# Replacements in a nanobody against a Gordonia transporter

The target was a transporter from Gordonia, possibly a single domain of it.

Target sequence: MKLSIRNQLAGEVVSVTLGAVNATIKVRLDGGDQIVTSSITKEAAEELGLAEGSRVFALVKASEVSIGVPD

Starting nanobody, numbered sequentially along the chain: QVQLQESGGGLVQAGGSLRLSCTTSGRTSGINLESWFRQAPGEEREFVGAILVSSGRTYYADSVKGRFTISRDNAKNTFYLQMNSLKTEDTAVYYCAAKSGNLVSFREERFDYWGQGTQVTVSS

The two are predicted to dock like this:
Amino acid sequence: MKLSIRNQLAGEVVSVTLGAVNATIKVRLDGGDQIVTSSITKEAAEELGLAEGSRVFALVKASEVSIGVPD
Amino acid sequence: QVQLQESGGGLVQAGGSLRLSCTTSGRTSGINLESWFRQAPGEEREFVGAILVSSGRTYYADSVKGRFTISRDNAKNTFYLQMNSLKTEDTAVYYCAAKSGNLVSFREERFDYWGQGTQVTVSS
Repeated sequence: MKLSIRNQLAGEVVSVTLGAVNATIKVRLDGGDQIVTSSITKEAAEELGLAEGSRVFALVKASEVSIGVPD
Repeated sequence: QVQLQESGGGLVQAGGSLRLSCTTSGRTSGINLESWFRQAPGEEREFVGAILVSSGRTYYADSVKGRFTISRDNAKNTFYLQMNSLKTEDTAVYYCAAKSGNLVSFREERFDYWGQGTQVTVSS
């Protein structure tokens, strides 16, 4: 599958927490210790077979990345 | 306060089948994942497969995918490992395990409750 999403960040799932209707997925990005959090449907997380240790890509559209400048 | 008891281990010829059972007792209401692990002599314990209690979705290690099936009988508080097309490398002590909470993980250190293990020996 080819995707138009510009930011495709490789990483490893460090947690999958199932809620009532959604799942919270935390991904440690390759190359460091940065963590990205995703919220997807519970059904999607189960269909994808996500668990701690899963190799994934965190996918973010360019328009969804904001830039902050530290003080 | 959760006890697990494996049964069904034994000696079987390569190519054969065997079904393991794990009966759970005690306060089981918080259990979210029921799993099988195995340990061969001189090796580390490895994940074999798991079932999510709420949905029945199953997960398998690549080495057993297509040959092993996990199922659950809710009325008996028992889950099973059906092992088909057995190979000599499947020889190990098989453990059932369970974890509480809502994390989905197959790391053995995440599992709160363990059975004593049952020997499966696959002869050539």

Nothing was measured experimentally; all structures and binding effects were computed predictions.

## Round 1: L103P and V104I

Grafting L103P and V104I onto the starting design loosened its predicted grip. In the binder's CDR3, V104 had formed backbone hydrogen bonds with target V16 and E52 and packed against V16, L18 and A51, while binder L103 only grazed target S15 to T17. The variant could not be placed reliably. Proline may have distorted the neighboring backbone, but the two replacements were not separated.

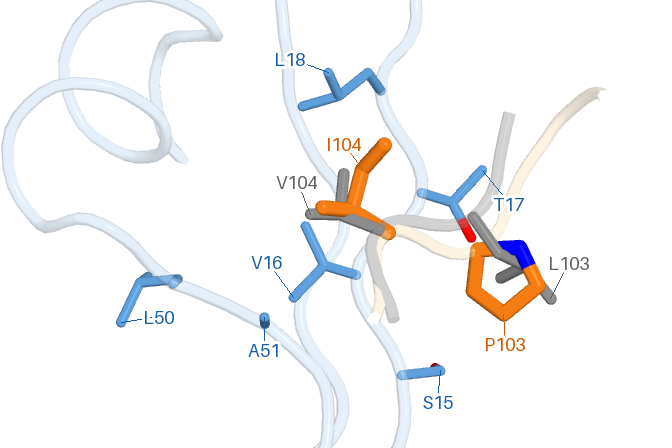
L103P and V104I near target V16, T17, L18 and A51, with old side chains gray, new ones orange and target residues blue. The close-ups each come from a single predicted structure, whose polar contacts are dashed; some don't hold up in repeat predictions, and the text doesn't count them.

## Round 2: R57K and S105N

The R57K and S105N variant had lower predicted affinity than the running best. Binder R57, in CDR2, had rested against target E46 and hydrogen-bonded to its backbone, while S105, in CDR3, had touched and hydrogen-bonded to target E52. Both replacements kept the general chemistry but changed the reach. No dependable binding mode emerged, and either could have been responsible.

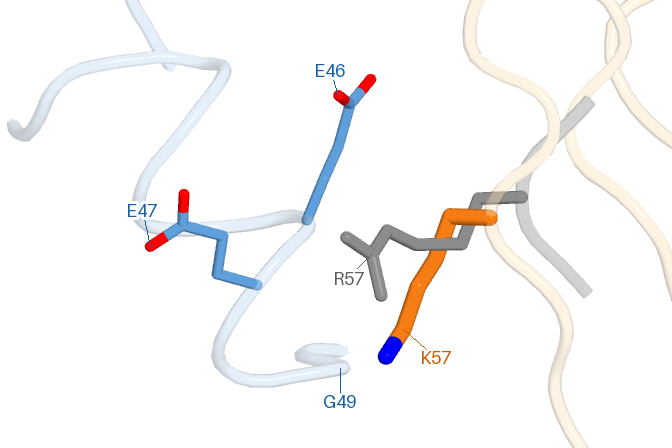
R57K beside target E46, E47 and G49.

## Round 3: R110N

The predicted outcome for R110N was a loss of affinity. R110, in CDR3, had formed a salt bridge with target E52, which a short, neutral asparagine could not reproduce. That may have contributed, although the modelled complex was too uncertain to show the cause.

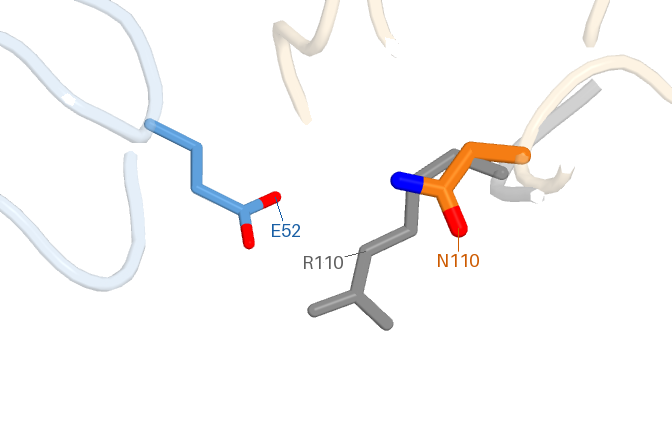
R110N beside target E52.

## Round 4: N102S

Introducing N102S left the predicted grip about the same, and it was not kept. Serine preserved the backbone-to-backbone hydrogen bond between this CDR3 position and target L18, but lost asparagine's additional bond to the L18 backbone. The side-chain bond therefore seemed to add little.

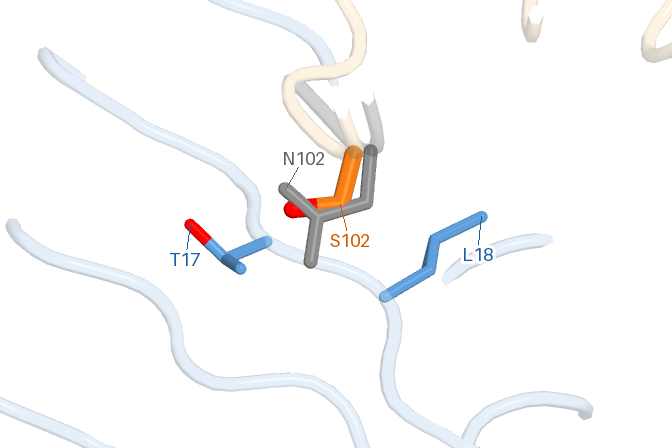
N102S next to target T17 and L18.

## Round 5: Y59M

Variant Y59M was similar to the running best in predicted affinity and was set aside. The CDR2 tyrosine had lain against target G49, whereas methionine found no lasting contact. That packing appeared dispensable in this variant.

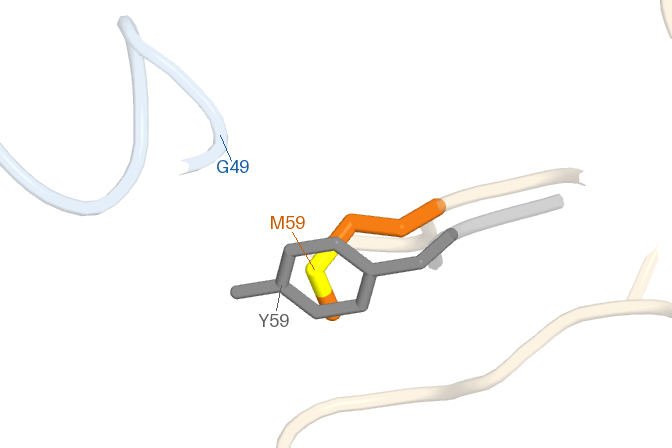
Y59M near target G49.

## Round 6: L52I

For L52I, the prediction was essentially no change in affinity, so leucine stayed. Binder L52, in CDR2, had touched target L18 and E46. Isoleucine kept only the L18 contact, while binder N102 gained packing against that same leucine, perhaps offsetting the loss.

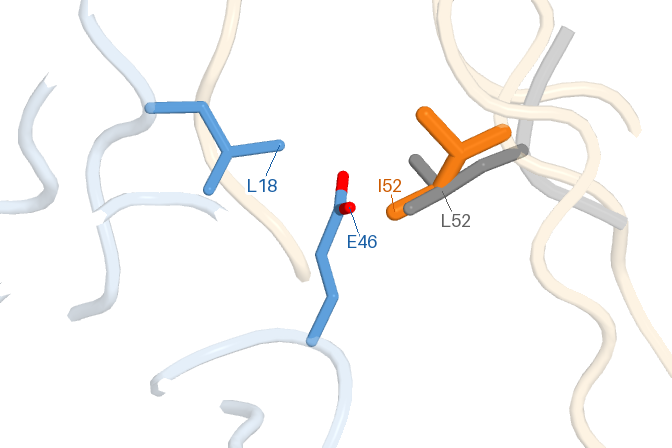
L52I with target L18 and E46.

## Round 7: V104Y and F106H

Grafting V104Y and F106H onto the running best weakened its modelled hold. Both original CDR3 residues had contacted target A51, with the valine also meeting target V16 and L18. The variant had no convincing placement. Tyrosine may have crowded this nonpolar patch, or histidine may have been too polar for it.

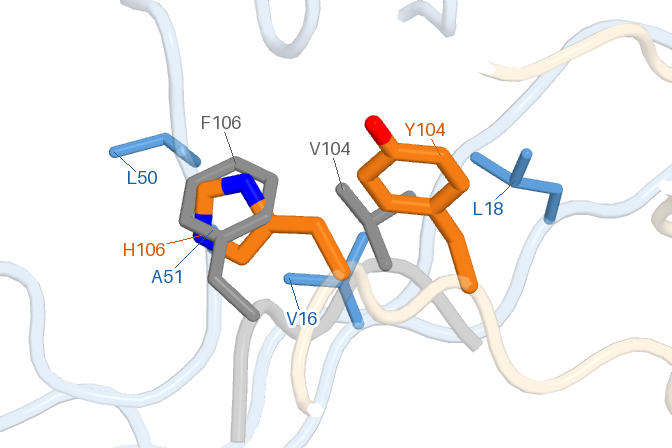
V104Y and F106H near target V16, L18, L50 and A51.

## Round 8: V104E

Variant V104E had lower computed affinity than the running best. Valine's contacts with target V16, L18 and A51 gave way to an unresolved interface. A likely reason was the cost of stripping water from a carboxylate among nonpolar side chains, possibly compounded by repulsion from target E52.

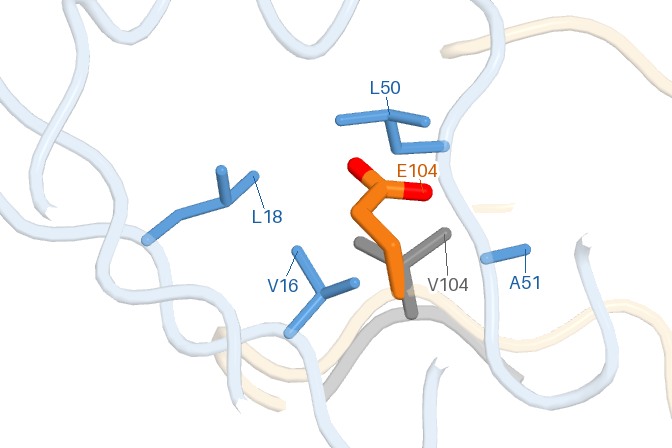
V104E among target V16, L18, L50 and A51.

## Round 9: F106H

The predicted result of F106H alone was a loss of affinity. Phenylalanine had rested on target A51, and the histidine variant gave no trustworthy arrangement. A smaller, more polar ring apparently suited that alanine less well. This replacement could have accounted for the loss in round 7, leaving the effect of V104Y unknown.

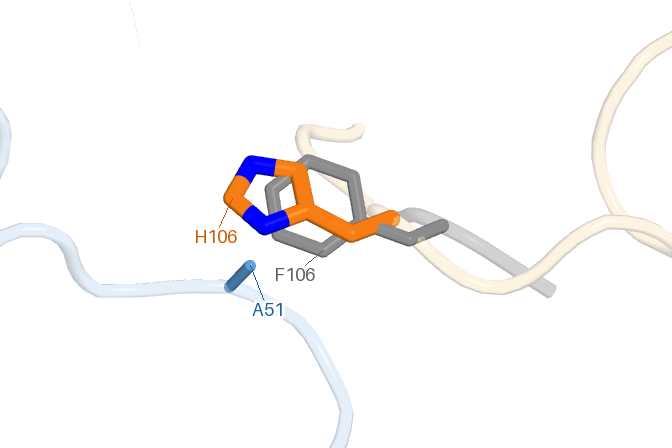
F106H beside target A51.

## Round 10: L103I and V104E

Adding L103I and V104E to the running best loosened its predicted grip. Binder L103 had only brushed the target, whereas V104 had supplied both packing and backbone bonds, and the new contacts could not be established. Since V104E had been unfavorable alone, the pair revealed little about isoleucine at 103.

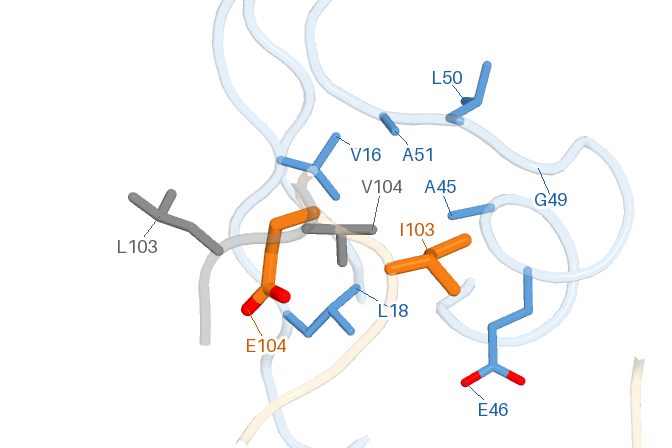
L103I and V104E near target V16, L18, E46 and A51.

## Round 11: R110Y

Variant R110Y roughly matched the running best in predicted affinity and was not carried forward. Tyrosine only skimmed target E52, giving up the salt bridge, and binder R57 lost its contacts with target E46. In exchange, binder S54 hydrogen-bonded to E46 and binder Y59 reached target A51. The salt bridge thus seemed replaceable despite the R110N result, perhaps because these other contacts compensated.

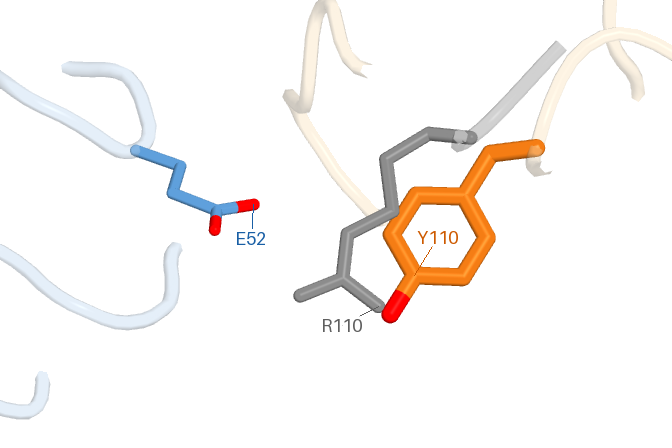
R110Y beside target E52.

## Round 12: L52Y and S105H

Together, L52Y and S105H brought a predicted loss of affinity. Binder L52 had sat against target L18 and E46, and binder S105 had hydrogen-bonded to target E52. Both positions received bulkier rings that may not have fitted, but without a reliable complex or single replacements, neither could be blamed.

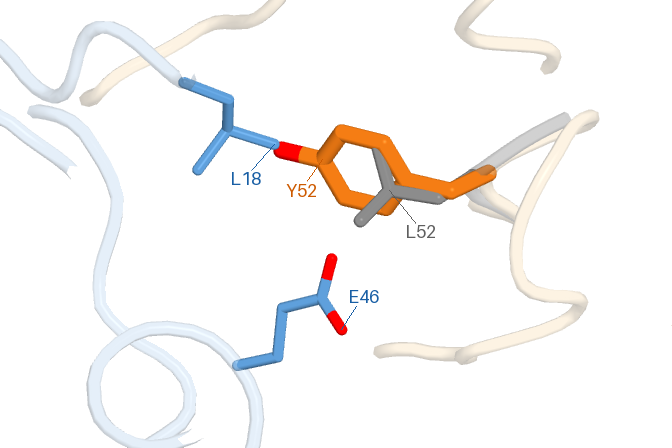
L52Y near target L18 and E46, with the variant laid onto the earlier design's pose.

## Round 13: F106S

Placing F106S in the running best weakened its expected grip. Serine removed the ring that had covered target A51, and no clear binding mode remained. Alongside F106H, this suggested that the position needed a sizeable hydrophobic side chain.

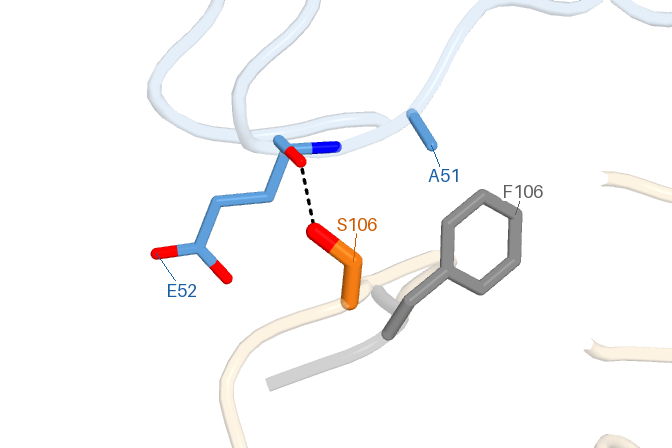
F106S near target A51 and E52.

## Round 14: R107Y

Variant R107Y had higher predicted affinity and replaced the starting design as the running best. The CDR3 arginine had packed against target E52 and formed a salt bridge with it. Tyrosine gave up the bridge but extended the packing to target G53. A flat ring plausibly suited the exposed backbone of a glycine, while binder R110 still offered E52 a positive partner.

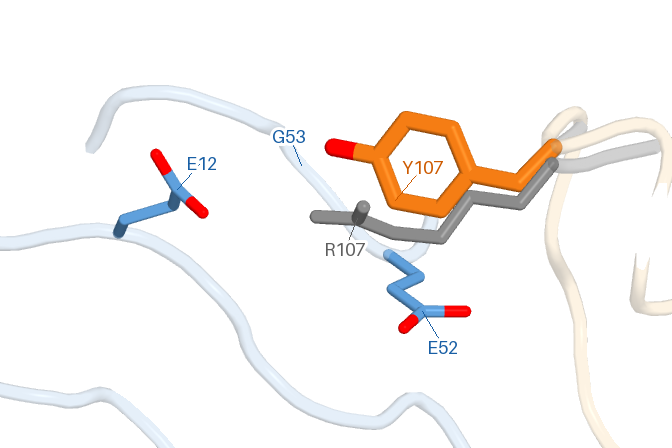
R107Y with target E12, E52 and G53.

## Round 15: S54D

The predicted outcome for S54D was a gain of affinity, and it joined R107Y in the running best. The CDR2 serine had scarcely reached target K42, whereas aspartate formed a salt bridge with this helix residue. Binder R57 also gained a hydrogen bond to the backbone of target E47. These gains apparently outweighed placing a negative charge close to target E46.

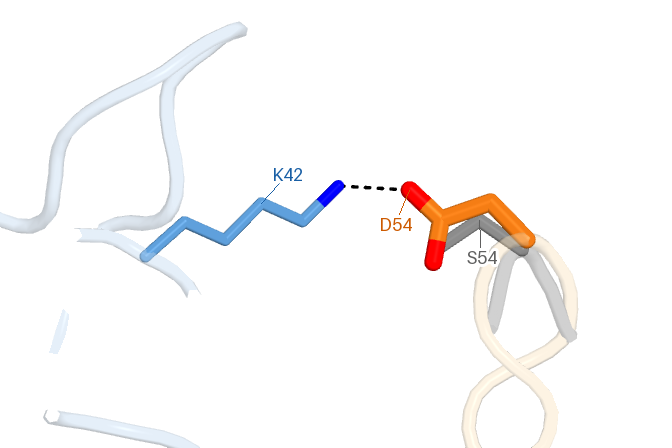
S54D beside target K42.

## Round 16: Y107H

Grafting Y107H onto the running best greatly loosened its predicted grip. Histidine still touched target E52 but no longer G53, and binder L103 shifted its packing from target T17 to S15. This supported a role for the larger ring's reach, although such modest contact changes did not fully explain so large a loss.

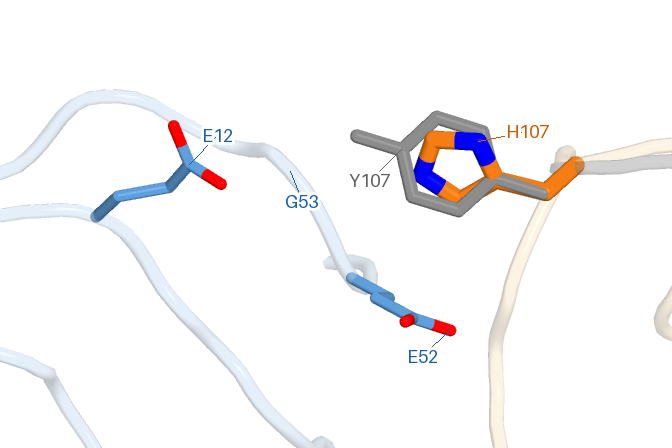
Y107H with target E12, E52 and G53.

## Round 17: Y107A and R110K

The Y107A and R110K variant had far lower predicted affinity than the running best. Alanine removed the ring that had lain over target E52 and G53, while lysine kept the charge but altered the group that had bridged to E52. The interface could not be modelled with confidence. Round 16 made the missing ring a plausible cause, but R110K was never tested alone.

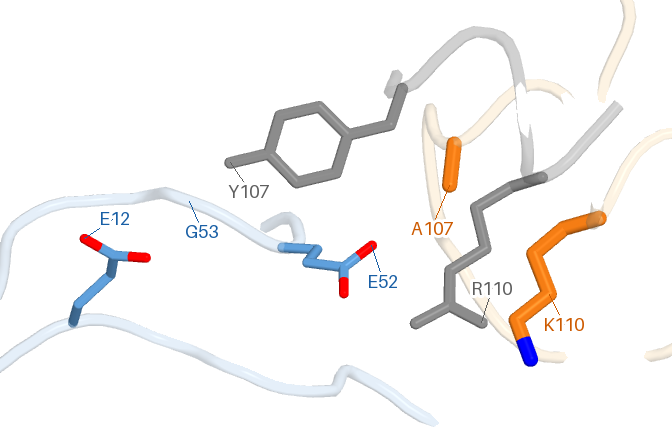
Y107A and R110K near target E12, E52 and G53.

## Round 18: Y59I

For Y59I, the computed outcome was a loss of affinity. Isoleucine lost tyrosine's contact with target G49 and made no stable substitute. Methionine had lost the same contact without evident cost in round 5, so this alone did not explain the result. Isoleucine's branched shape or the intervening replacements may have mattered.

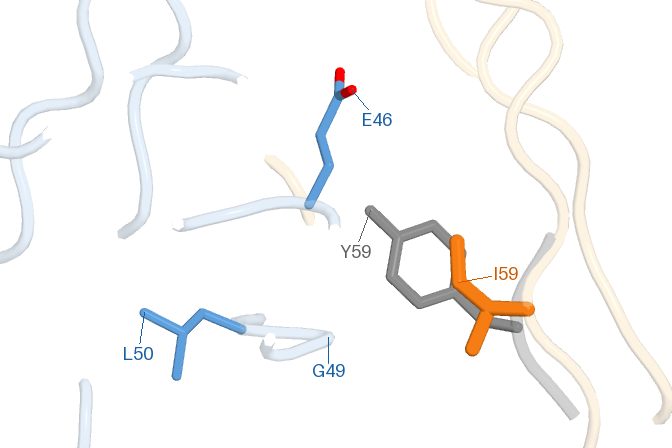
Y59I near target E46, G49 and L50.

## Round 19: V104M and E109R

Grafting V104M and E109R onto the running best greatly improved its predicted grip, and both were kept. Methionine retained valine's backbone bonds to target V16 and E52 and its packing against V16, L18 and A51. Further along CDR3, E109 had made no persistent contact, whereas arginine formed a salt bridge with target E52. Binder Y59 also took over from R57 in hydrogen-bonding to the backbone of target E46. The charge reversal probably suited the acidic surface, and flexible methionine may have filled the nonpolar patch better, but their contributions were not separated.

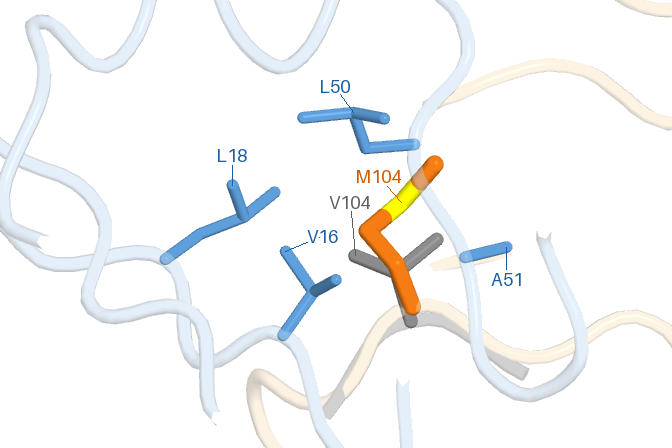
V104M among target V16, L18, L50 and A51.

## The final design: S54D, V104M, R107Y and E109R

The best design overall carried these four replacements. It was predicted to bind far better than the start, with a confidently modelled interface.

Final sequence: QVQLQESGGGLVQAGGSLRLSCTTSGRTSGINLESWFRQAPGEEREFVGAILVDSGRTYYADSVKGRFTISRDNAKNTFYLQMNSLKTEDTAVYYCAAKSGNLMSFYERRFDYWGQGTQVTVSS

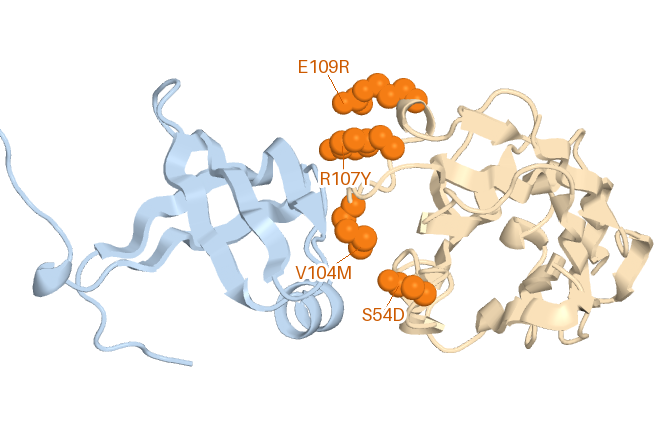
The whole final complex, with the target pale blue, the binder pale orange and side chains that differ from the start as orange spheres.

## What the predictions favored

The predictions favored a CDR3 whose backbone paired with target L18 through position 102 and with target V16 and E52 through position 104. Nonpolar side chains accompanied this pairing: valine or methionine at binder 104 against target V16, L18 and A51, and phenylalanine at binder 106 against A51. Tyrosine was the preferred residue tried at binder 107, spanning target E52 and G53. In the best design, binder S105 hydrogen-bonded to target E52, and R109 and R110 both formed salt bridges with it.

In CDR2, the predictions favored aspartate at 54 opposite target K42, with binder L52, S55, R57 and Y59 gathered around target E46. The binder replacements L52I, Y59M, N102S and R110Y were each tolerated in the starting design without clear benefit.

The single replacements argued against a negative charge at binder 104, smaller polar residues at 106, histidine at 107, asparagine at 110 and isoleucine at 59. Proline at 103, alanine at 107 and rings at 52, 104 or 105 appeared only in unfavorable pairs, so the case for avoiding each was weaker.